Editing an antibody Fv against a bacterial Ig domain-containing protein from Enterococcus

Target, bacterial Ig domain-containing protein (the sequence may be one domain of it): MKYKRNIKMKEYTLGKDTHVSGELLGDIKTIRLEVDGELKRGSTLEFTDKTAFNYYAIDKIKNKHSKVYMVAFDDNDQYVLKRRVKIK
Starting antibody, heavy and light variable domains, each numbered sequentially from its first residue: VH: EVKLVESGGGLVQPGGSLTLSCATSGFTFDEYSMYWVRQTPEKRLEWVAYIFSDGSLKYYSDAVKGRFTISRDNAKNTLFLQMSRLKSEDTAVYYCARKQGEPLAYWGQGTSVTVSS VL: DVVMTQTPLSLPVSLGDQASISCRSSQSILDDGDPLEVHWYLQKPGQSPKLLIYKTSNRASGVPDRFSGSGSGTDFTLKISRVEAEDLGVYFCSQDSRFPRITFGGGTKLEIK

Predicted complex (target, then binder):
Amino acid sequence: MKYKRNIKMKEYTLGKDTHVSGELLGDIKTIRLEVDGELKRGSTLEFTDKTAFNYYAIDKIKNKHSKVYMVAFDDNDQYVLKRRVKIK
Amino acid sequence: EVKLVESGGGLVQPGGSLTLSCATSGFTFDEYSMYWVRQTPEKRLEWVAYIFSDGSLKYYSDAVKGRFTISRDNAKNTLFLQMSRLKSEDTAVYYCARKQGEPLAYWGQGTSVTVSS
Amino acid sequence: DVVMTQTPLSLPVSLGDQASISCRSSQSILDDGDPLEVHWYLQKPGQSPKLLIYKTSNRASGVPDRFSGSGSGTDFTLKISRVEAEDLGVYFCSQDSRFPRITFGGGTKLEIK
């Protein structure tokens, strides 16, 4: 892959935001939330070098103290990386 | 009360096959990922397999990849582990487990698998 | 993989003693810069593992306050301030920072001297 894989995200404000939004860099096909160790349903994206995403999260993020990650998977469903979702 | 009950263990020869079951109750099974963890005779704990809540995503440890298949029947609240081409190093007590928060907080009683000639 | 190394393998004690069990990881930082966290389990004879401490220092429900967990970086410790007979068994540390893998320490047997 030409570009280093990464996830960049806005902060998620509990009680205000409904989606986790940001950008995916590199060869990432699917993203999923992980909330307190439990993986959630995936969102499959049209792969490009740089992809905006808007993941519906209001039914999954219910506590500002939860440890929440956005998890990235490649086109073989293999784990690539995860990034902490900052919640306020 | 969360309840996990494994079954299907036994004695099997090398190269043989065996299917383990885990009956679950006390929680909404189709909302949770499930795990198999085994404990060797030396008492080491080893993660074996993972399955997502709807069955669409499965992962295996390197030691069992290509030989074991994890599956679930959400209508029957049952988790399965199909084991084939069994080796002596697969001898272990097999636990099904579920996370609560981050850790594996719920474990069954285990079912014993012995691979011996 | 994150390797978890427990010491000692066996810890003989008298009832009422303090006990300390060590767990060391091969890595201290996750890909996203978050520090590694460790969970602790007790397996009593004839039973499955039972959660004691999660996320390094939080006691699971119903766990007595004589159990405490601490650590950071690569070094994690479980302490028992006054060992009681029901505390005997094998203790395991674990981590699950690299989805989907979970790795466990080799175990520490707490037993009567």
């Amino acid at each position: 892959m030409k570009y280093k894989r990464n996830i960049k995200m806005k902060e998620y404000t509990l009680g205000k935001d409904t989606h986790v939004s940001g950008e995916l860099l590199g060869d990432i096909k699917t993203i999923r939330l992980e909330v307190d160790g439990e993986l959630k349903r995936g969102s499959t994206l049209e792969f490009t070098d740089k992809t905006a995403f808007n993941y519906y999260a209001i039914d999954k993020i219910k506590n500002k103290h939860s440890k929440v990650y956005m998890v990235a998977f490649d086109d073989n469903d293999q784990y690539v990386l995860k990034r902490r979702v900052k919640i306020k | 009360e969360v309840k996990l009950v494994e079954s299907g263990g036994g004695l099997v020869q090398p190269g043989g096959s065996l299917t383990l079951s885990c009956a679950t109750s006390g929680f909404t099974f189709d909302e949770y990922s499930m795990y198999w963890v085994r404990q060797t005779p030396e008492k080491r704990l080893e993660w074996v397999a993972y399955i997502f809540s709807d069955g669409s995503l499965k992962y295996y440890s390197d030691a069992v990849k290509g030989r074991f298949t994890i599956s679930r029947d959400n209508a029957k609240n049952t988790l399965f582990l199909q084991m084939s081409r069994l080796k002596s190093e697969d001898t272990a007590v097999y636990y099904c487990a579920r996370k609560q928060g981050e850790p594996l907080a719920y474990w069954g009683q285990g079912t014993s698998v012995t691979v011996s000639s | 993989d994150v390797v978890m190394t427990q010491t000692p393998l066996s810890l003989p004690v008298s009832l009422g003693d303090q006990a300390s069990i060590s767990c060391r990881s091969s890595q201290s930082i996750l890909d996203d810069g978050d520090p590694l966290e460790v969970h602790w389990y007790l397996q009593k004879p004839g039973q499955s593992p039972k959660l004691l401490i999660y996320k390094t220092s939080n006691r699971a429900s119903g766990v007595p306050d004589r159990f405490s967990g601490s650590g950071s970086g690569t070094d994690f410790t479980l302490k028992i301030s006054r060992v009681e007979a029901e505390d005997l068994g094998v203790y395991f540390c674990s981590q699950d920072s690299r989805f989907p893998r979970i790795t466990f320490g080799g175990g520490t047997k707490l037993e009567i001297k």

No binder described here has been made or tested; the structures and the effects on binding are all computed predictions.

1. Problem: What's the predicted verdict on light G33D plus light S97Q, one edit in CDR-L1 and one in CDR-L3?
Solution: Favourable: binding is predicted to improve, and both edits carry forward. Light S97 gives a backbone H-bond to target K82. Light Q97 keeps it and adds an H-bond to target Y69, plausibly because its side chain is longer and still polar. Light 33 has no steady target contact before or after, and neighbouring light D32 stops packing on Y69. The two edits arrive together, so neither earns the credit alone.

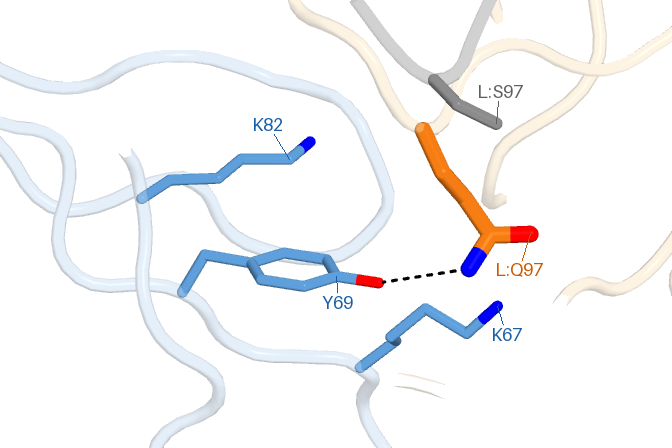
Light S97Q near target K67, Y69 and K82, with the old side chain in gray, the new one in orange and the target's residues in blue. In every panel, a dashed line is a polar contact in that particular model; the discussion ignores those that don't recur across predictions.

2. Problem: Is the variant with light D34E and light L36S, both in CDR-L1, predicted to be worse at binding than the running best?
Solution: Yes, far worse, so the running best stays as it is. Light D34 makes an H-bond to target Y69, packs against it and forms a salt bridge with target R84. Light L36 has no steady target contact. With both edits in place the model gives no reliable placement of the binder, so the new contacts can't be read. One possible reason is that polar serine is a poor stand-in for a greasy leucine that supports the loop.

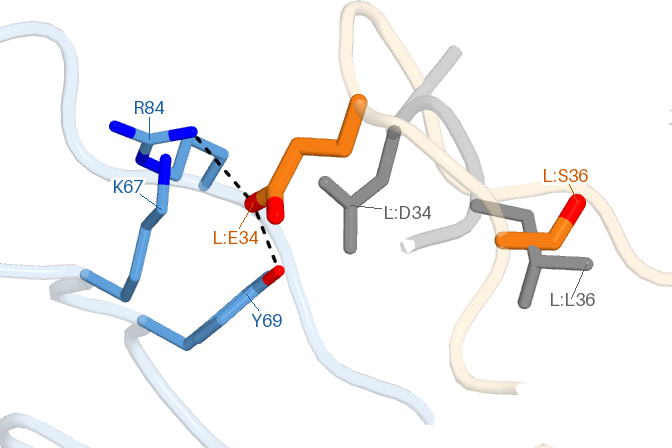
Light D34E and L36S near target K67, Y69 and R84.

3. Problem: Were the binder to carry heavy F52S in CDR-H2 and light P100W in CDR-L3, how would it be expected to fare against the target relative to the running best?
Solution: Likely much better, by a large predicted margin, and both edits carry forward. Heavy F52 packs on target L39 and K40; heavy S52 gives that up and only grazes target R32. Light P100 has no steady contact, while light W100 packs on target Y79, a natural match of two aromatic rings. Around them, heavy D54 gains a salt bridge with target R32, heavy S56 an H-bond to the same arginine, and light R98 packing on Y79. The pair can't be split into separate shares.

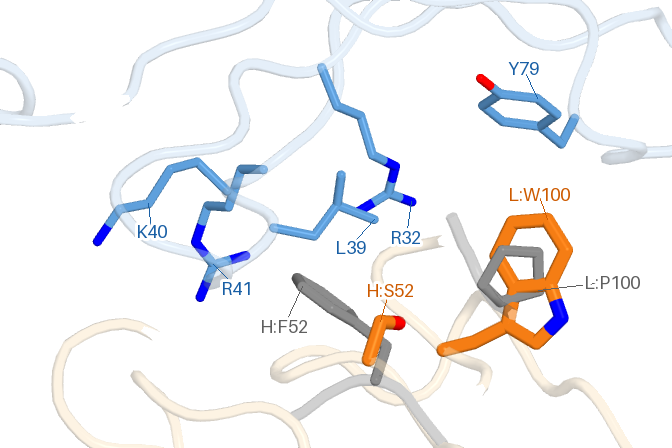
Heavy F52S and light P100W near target R32, L39, K40, R41 and Y79.

4. Problem: Does the pair heavy Y32F in CDR-H1 and heavy Y59I in CDR-H2 make this a weaker binder of the target, by prediction?
Solution: Yes, much weaker, and neither edit is kept. Heavy Y32 has only slight contact with target E38. Heavy Y59 does more, making an H-bond to the backbone of target D77. Isoleucine's side chain can't form an H-bond, which may be part of the trouble. The edited complex has no trustworthy pose, though, so its contacts can't settle the matter.

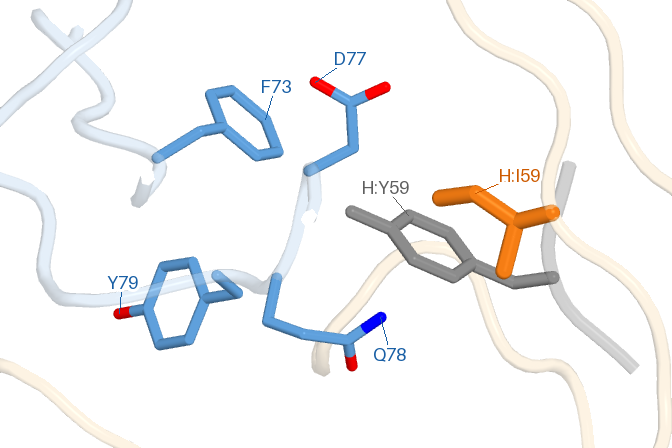
Heavy Y59I near target F73, D77, Q78 and Y79.

5. Problem: I'm tempted to drop heavy Y35N (CDR-H1) with heavy Y59M (CDR-H2) from the panel. Would that mean missing a better predicted binder?
Solution: No, drop it; predicted binding falls sharply, and the running best stands. Heavy Y35 lightly touches target G37, and heavy N35 has no steady contact. Heavy M59 packs on target F73 but loses the H-bond to the backbone of D77, so greasy contact seems a poor trade for a polar one here. Heavy D54 also loses its salt bridge with target R32, and heavy E102 its packing on target D36, though that removes a close pair of like charges too. Light F99 gains packing on target E34.

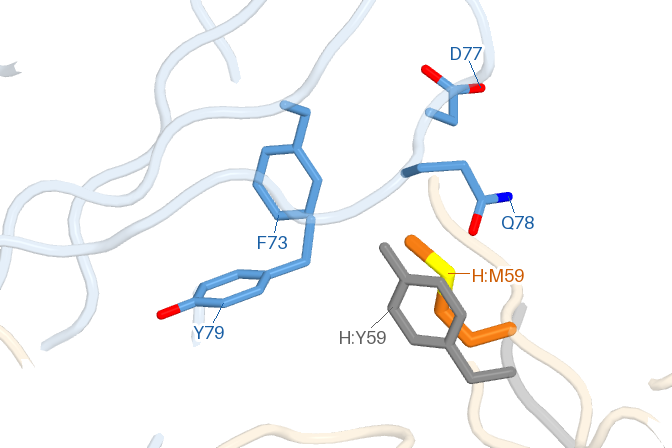
Heavy Y59M near target F73, D77, Q78 and Y79.

6. Problem: What's the predicted verdict on heavy Y32R in CDR-H1 with heavy Q100E in CDR-H3?
Solution: Favourable: binding is predicted to improve, and both edits join the running best. Heavy R32 still only brushes target E38, as the tyrosine does, but its positive charge may suit that acidic residue better. Heavy 100 has no steady target contact as either residue. Elsewhere, heavy D54 gains a salt bridge with target R41 and heavy K99 packs on target G37. Which edit matters more stays open.

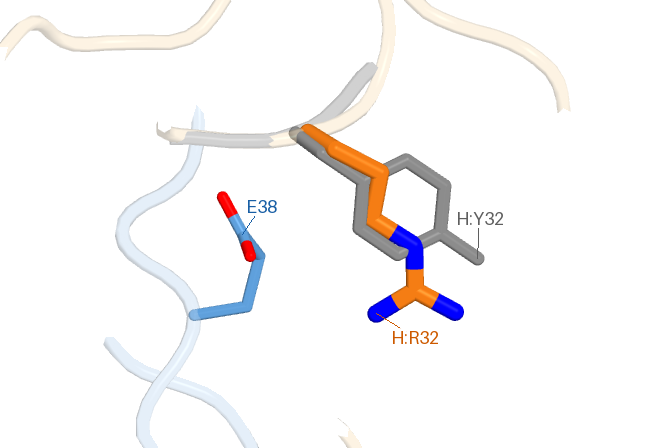
Heavy Y32R near target E38.

7. Problem: Is the variant with heavy T28D in CDR-H1 and light D34E in CDR-L1 predicted to be worse at binding than the running best?
Solution: Yes, worse, and neither edit is kept. Heavy 28 lacks a steady target contact before and after. Light E34 still packs on target Y69 and holds the salt bridge with target R84, but loses the H-bond to Y69; the extra length of glutamate may fit less well. Heavy K99 also loses its packing on G37, and light D31 its H-bond to target Y79.

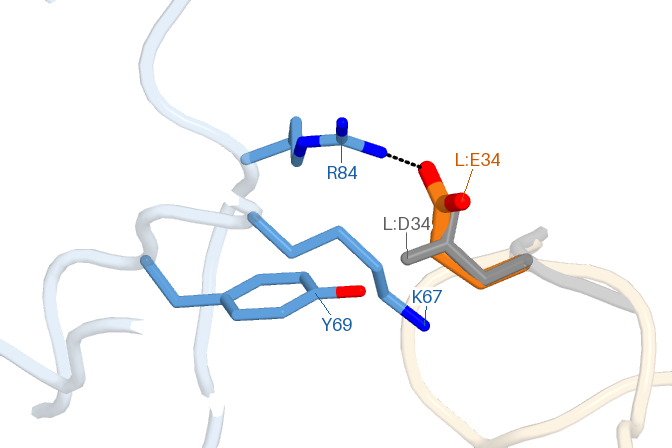
Light D34E near target K67, Y69 and R84.

8. Problem: Were the binder to carry heavy A105E in CDR-H3 and light D34E in CDR-L1, how would it be expected to fare relative to the running best?
Solution: Likely worse, so the running best is unchanged. Light E34 keeps all of aspartate's contacts this time: the H-bond to and packing on Y69, and the salt bridge with R84. Heavy 105 has no steady target contact either way. The losses lie elsewhere: heavy D54 with target R41, heavy K99 with G37, and the backbone-to-backbone H-bond of heavy E102 with D36. The contacts don't show which edit causes them.

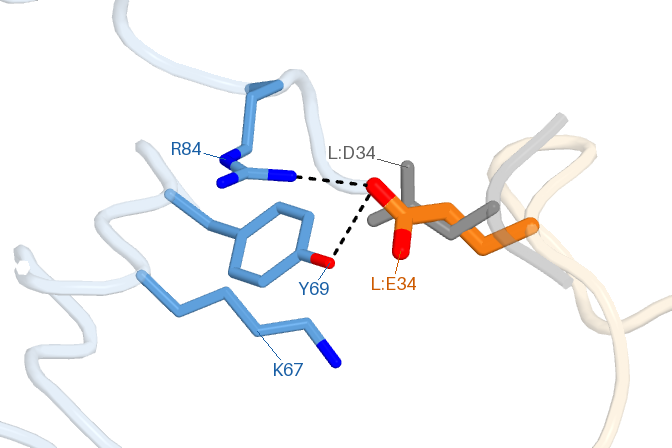
Light D34E, in the variant with heavy A105E, near target K67, Y69 and R84.

9. Problem: Does the pair heavy S56D in CDR-H2 and light D34E in CDR-L1 make this a weaker binder of the target, by prediction?
Solution: Yes, weaker, and both edits are set aside. Heavy S56 makes an H-bond to target R32; heavy D56 merely skims R32 and D77. An acid beside acidic D77 may be unwelcome. Light E34 keeps its packing on Y69 and its salt bridge with R84, without the H-bond to Y69. Heavy D54 loses target R41, heavy K99 loses G37, and light E37 loses its salt bridge with target K67.

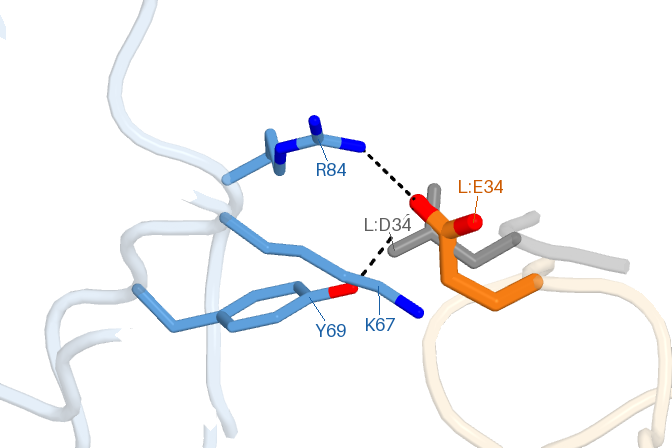
Light D34E, in the variant with heavy S56D, near target K67, Y69 and R84.

10. Problem: I'm tempted to drop light D32E with light D34E, both in CDR-L1, from the panel. Would that mean missing a better predicted binder?
Solution: No, drop it; predicted binding declines and the running best holds. Light D32 packs on target R83, and light E32 adds a salt bridge to it. Light E34 again keeps R84 and the packing on Y69 but not the H-bond. Heavy K99 loses G37, heavy E102 its backbone H-bond with D36, and light E37 its salt bridge with K67. One new charge pair apparently doesn't make up for these.

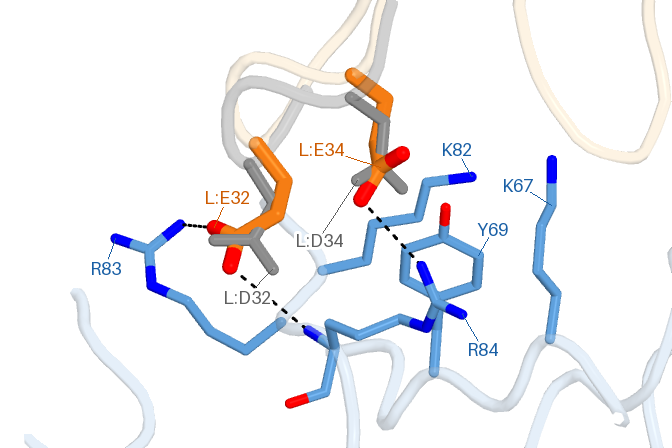
Light D32E and D34E near target K67, Y69, K82, R83 and R84.

11. Problem: What's the predicted verdict on heavy S52D in CDR-H2 with light D31Y in CDR-L1?
Solution: Unfavourable, with weaker predicted binding, so neither edit is carried. Heavy S52 barely meets target R32, whereas heavy D52 forms a salt bridge with it, as opposite charges should. Light D31 makes an H-bond to Y79 and packs on K82; light Y31 packs on Y69 and K82 but loses that H-bond. Light D34 gains packing on R84 and light F99 on E34, while heavy L57 leaves target R32. On balance the contacts don't clearly explain the decline.

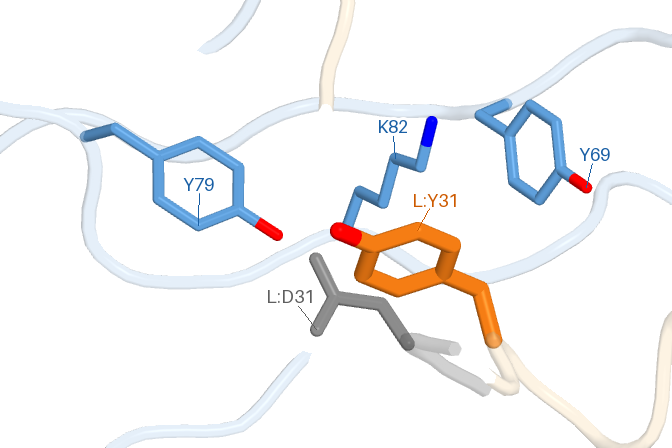
Light D31Y near target Y69, Y79 and K82.

12. Problem: Is the variant with heavy Y35Q in CDR-H1 and heavy K99S in CDR-H3 predicted to be worse at binding than the running best?
Solution: Yes, far worse, and the running best stays put. Heavy Y35 only touches target G37 in passing, and heavy K99 packs on the same glycine. Serine is much shorter than lysine, so it may leave that contact unfilled. The model can't place this variant dependably, which leaves the cause uncertain.

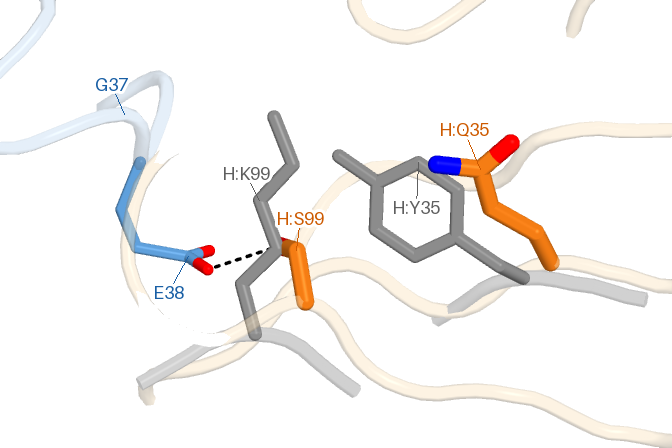
Heavy Y35Q and K99S near target G37 and E38.

13. Problem: Were the binder to carry heavy E102Q in CDR-H3 and light D34G in CDR-L1, how would it be expected to fare relative to the running best?
Solution: Likely much worse, and both edits are left out. Heavy Q102 keeps its backbone H-bond with D36 and its packing there, and gains an H-bond to the backbone of G37. Being uncharged, it can't keep the salt bridge with K67, and its packing on K67 goes too. Light G34, with no side chain to offer, loses every contact with Y69 and R84. Light K55 gains a salt bridge with D36, but heavy D54 loses R41 and light D31 loses Y79.

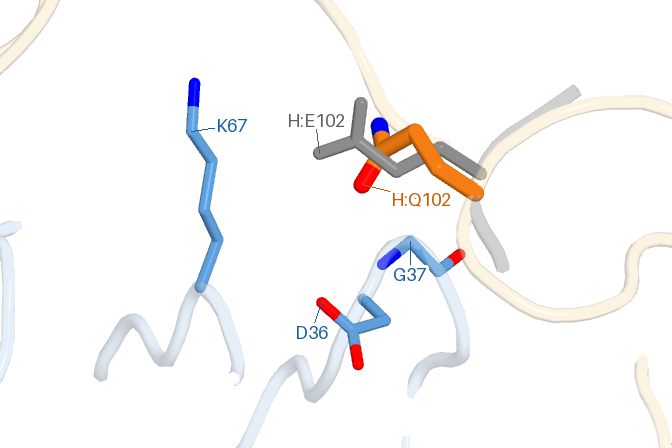
Heavy E102Q near target D36, G37 and K67.

14. Problem: Does the pair heavy R32H in CDR-H1 and light F99Y in CDR-L3 make this a weaker binder of the target, by prediction?
Solution: Yes, much weaker, and neither edit is kept. Heavy H32 grazes E38 much as the arginine does. Light F99 packs on target L39 and F73; light Y99 packs on Y79 instead. Tyrosine's added polar group may suit that greasy pair less well. Heavy K99 also loses G37, and heavy E102 loses both its backbone H-bond with D36 and its packing there.

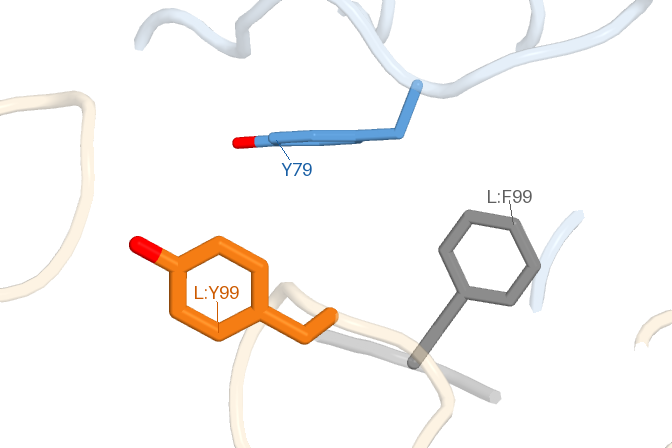
Light F99Y near target Y79, with the old binder laid onto the new pose.

15. Problem: I'm tempted to drop heavy Y59M (CDR-H2) with light F99V (CDR-L3) from the panel. Would that mean missing a better predicted binder?
Solution: No, drop it; predicted binding falls by a large margin. Heavy Y59 makes H-bonds to the backbone of D77 and Y79, and heavy M59 swaps them for packing on F73. Light V99 keeps L39 and touches E34 and G37, but loses F73, perhaps because valine is smaller and not aromatic. Light W100 picks up L39 and F73. Heavy L57 loses D77, heavy K99 loses G37, and heavy E102 loses its backbone H-bond with D36.

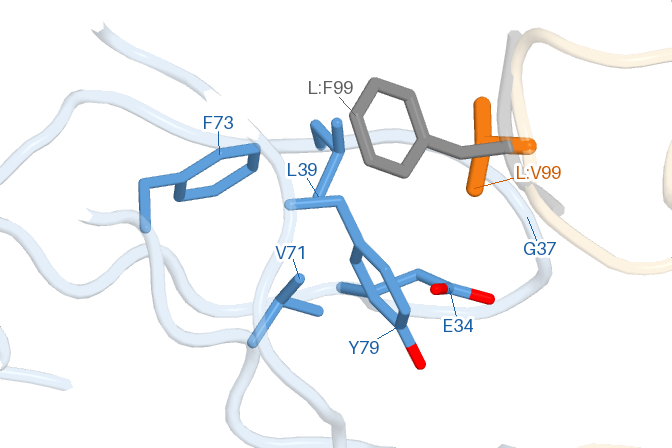
Light F99V near target E34, G37, L39, V71, F73 and Y79.

The overall best is therefore the design from step 6, carrying heavy F52S, Y32R and Q100E with light G33D, S97Q and P100W. It is predicted to bind far better than the start.

Final design: VH: EVKLVESGGGLVQPGGSLTLSCATSGFTFDERSMYWVRQTPEKRLEWVAYISSDGSLKYYSDAVKGRFTISRDNAKNTLFLQMSRLKSEDTAVYYCARKEGEPLAYWGQGTSVTVSS VL: DVVMTQTPLSLPVSLGDQASISCRSSQSILDDDDPLEVHWYLQKPGQSPKLLIYKTSNRASGVPDRFSGSGSGTDFTLKISRVEAEDLGVYFCSQDQRFWRITFGGGTKLEIK

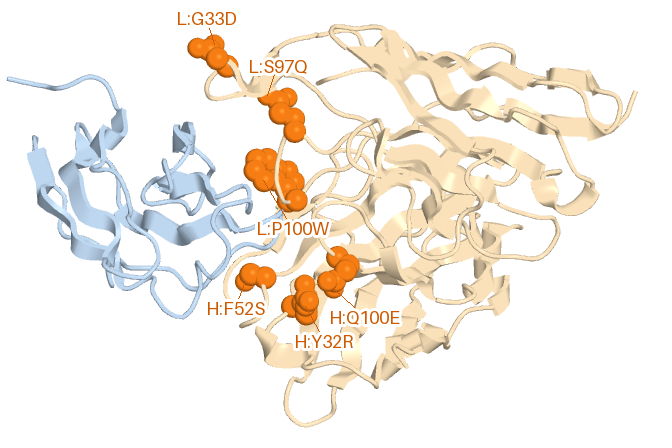
The whole final complex, target pale blue and binder pale orange, with the side chains that differ from the start as orange spheres.

What does this target want from a binder? The predictions favor acids facing its many lysines and arginines: heavy D54 for R41, heavy E102 and light E37 for K67, and light D34 for R84. At light 34 aspartate looks preferable to glutamate or glycine, though each replacement is tried only alongside another edit. Heavy 59 seems to need tyrosine, whose side chain reaches the backbone of D77 and Y79; isoleucine and methionine both sit in much weaker predicted variants. Light 99 favors phenylalanine against L39 and F73, over tyrosine or valine. Tryptophan at light 100, beside Y79, and glutamine at light 97 come with predicted gains, as does arginine at heavy 32, near E38. Heavy Y35 and K99 look worth keeping, despite few direct contacts.

The predictions advise against trading polar contacts for greasy ones at heavy 59, and against assuming that an extra acid helps: aspartate at heavy 52 or 56 appears only in weaker predicted variants. Since every step pairs two edits, these remain leanings, not isolated effects.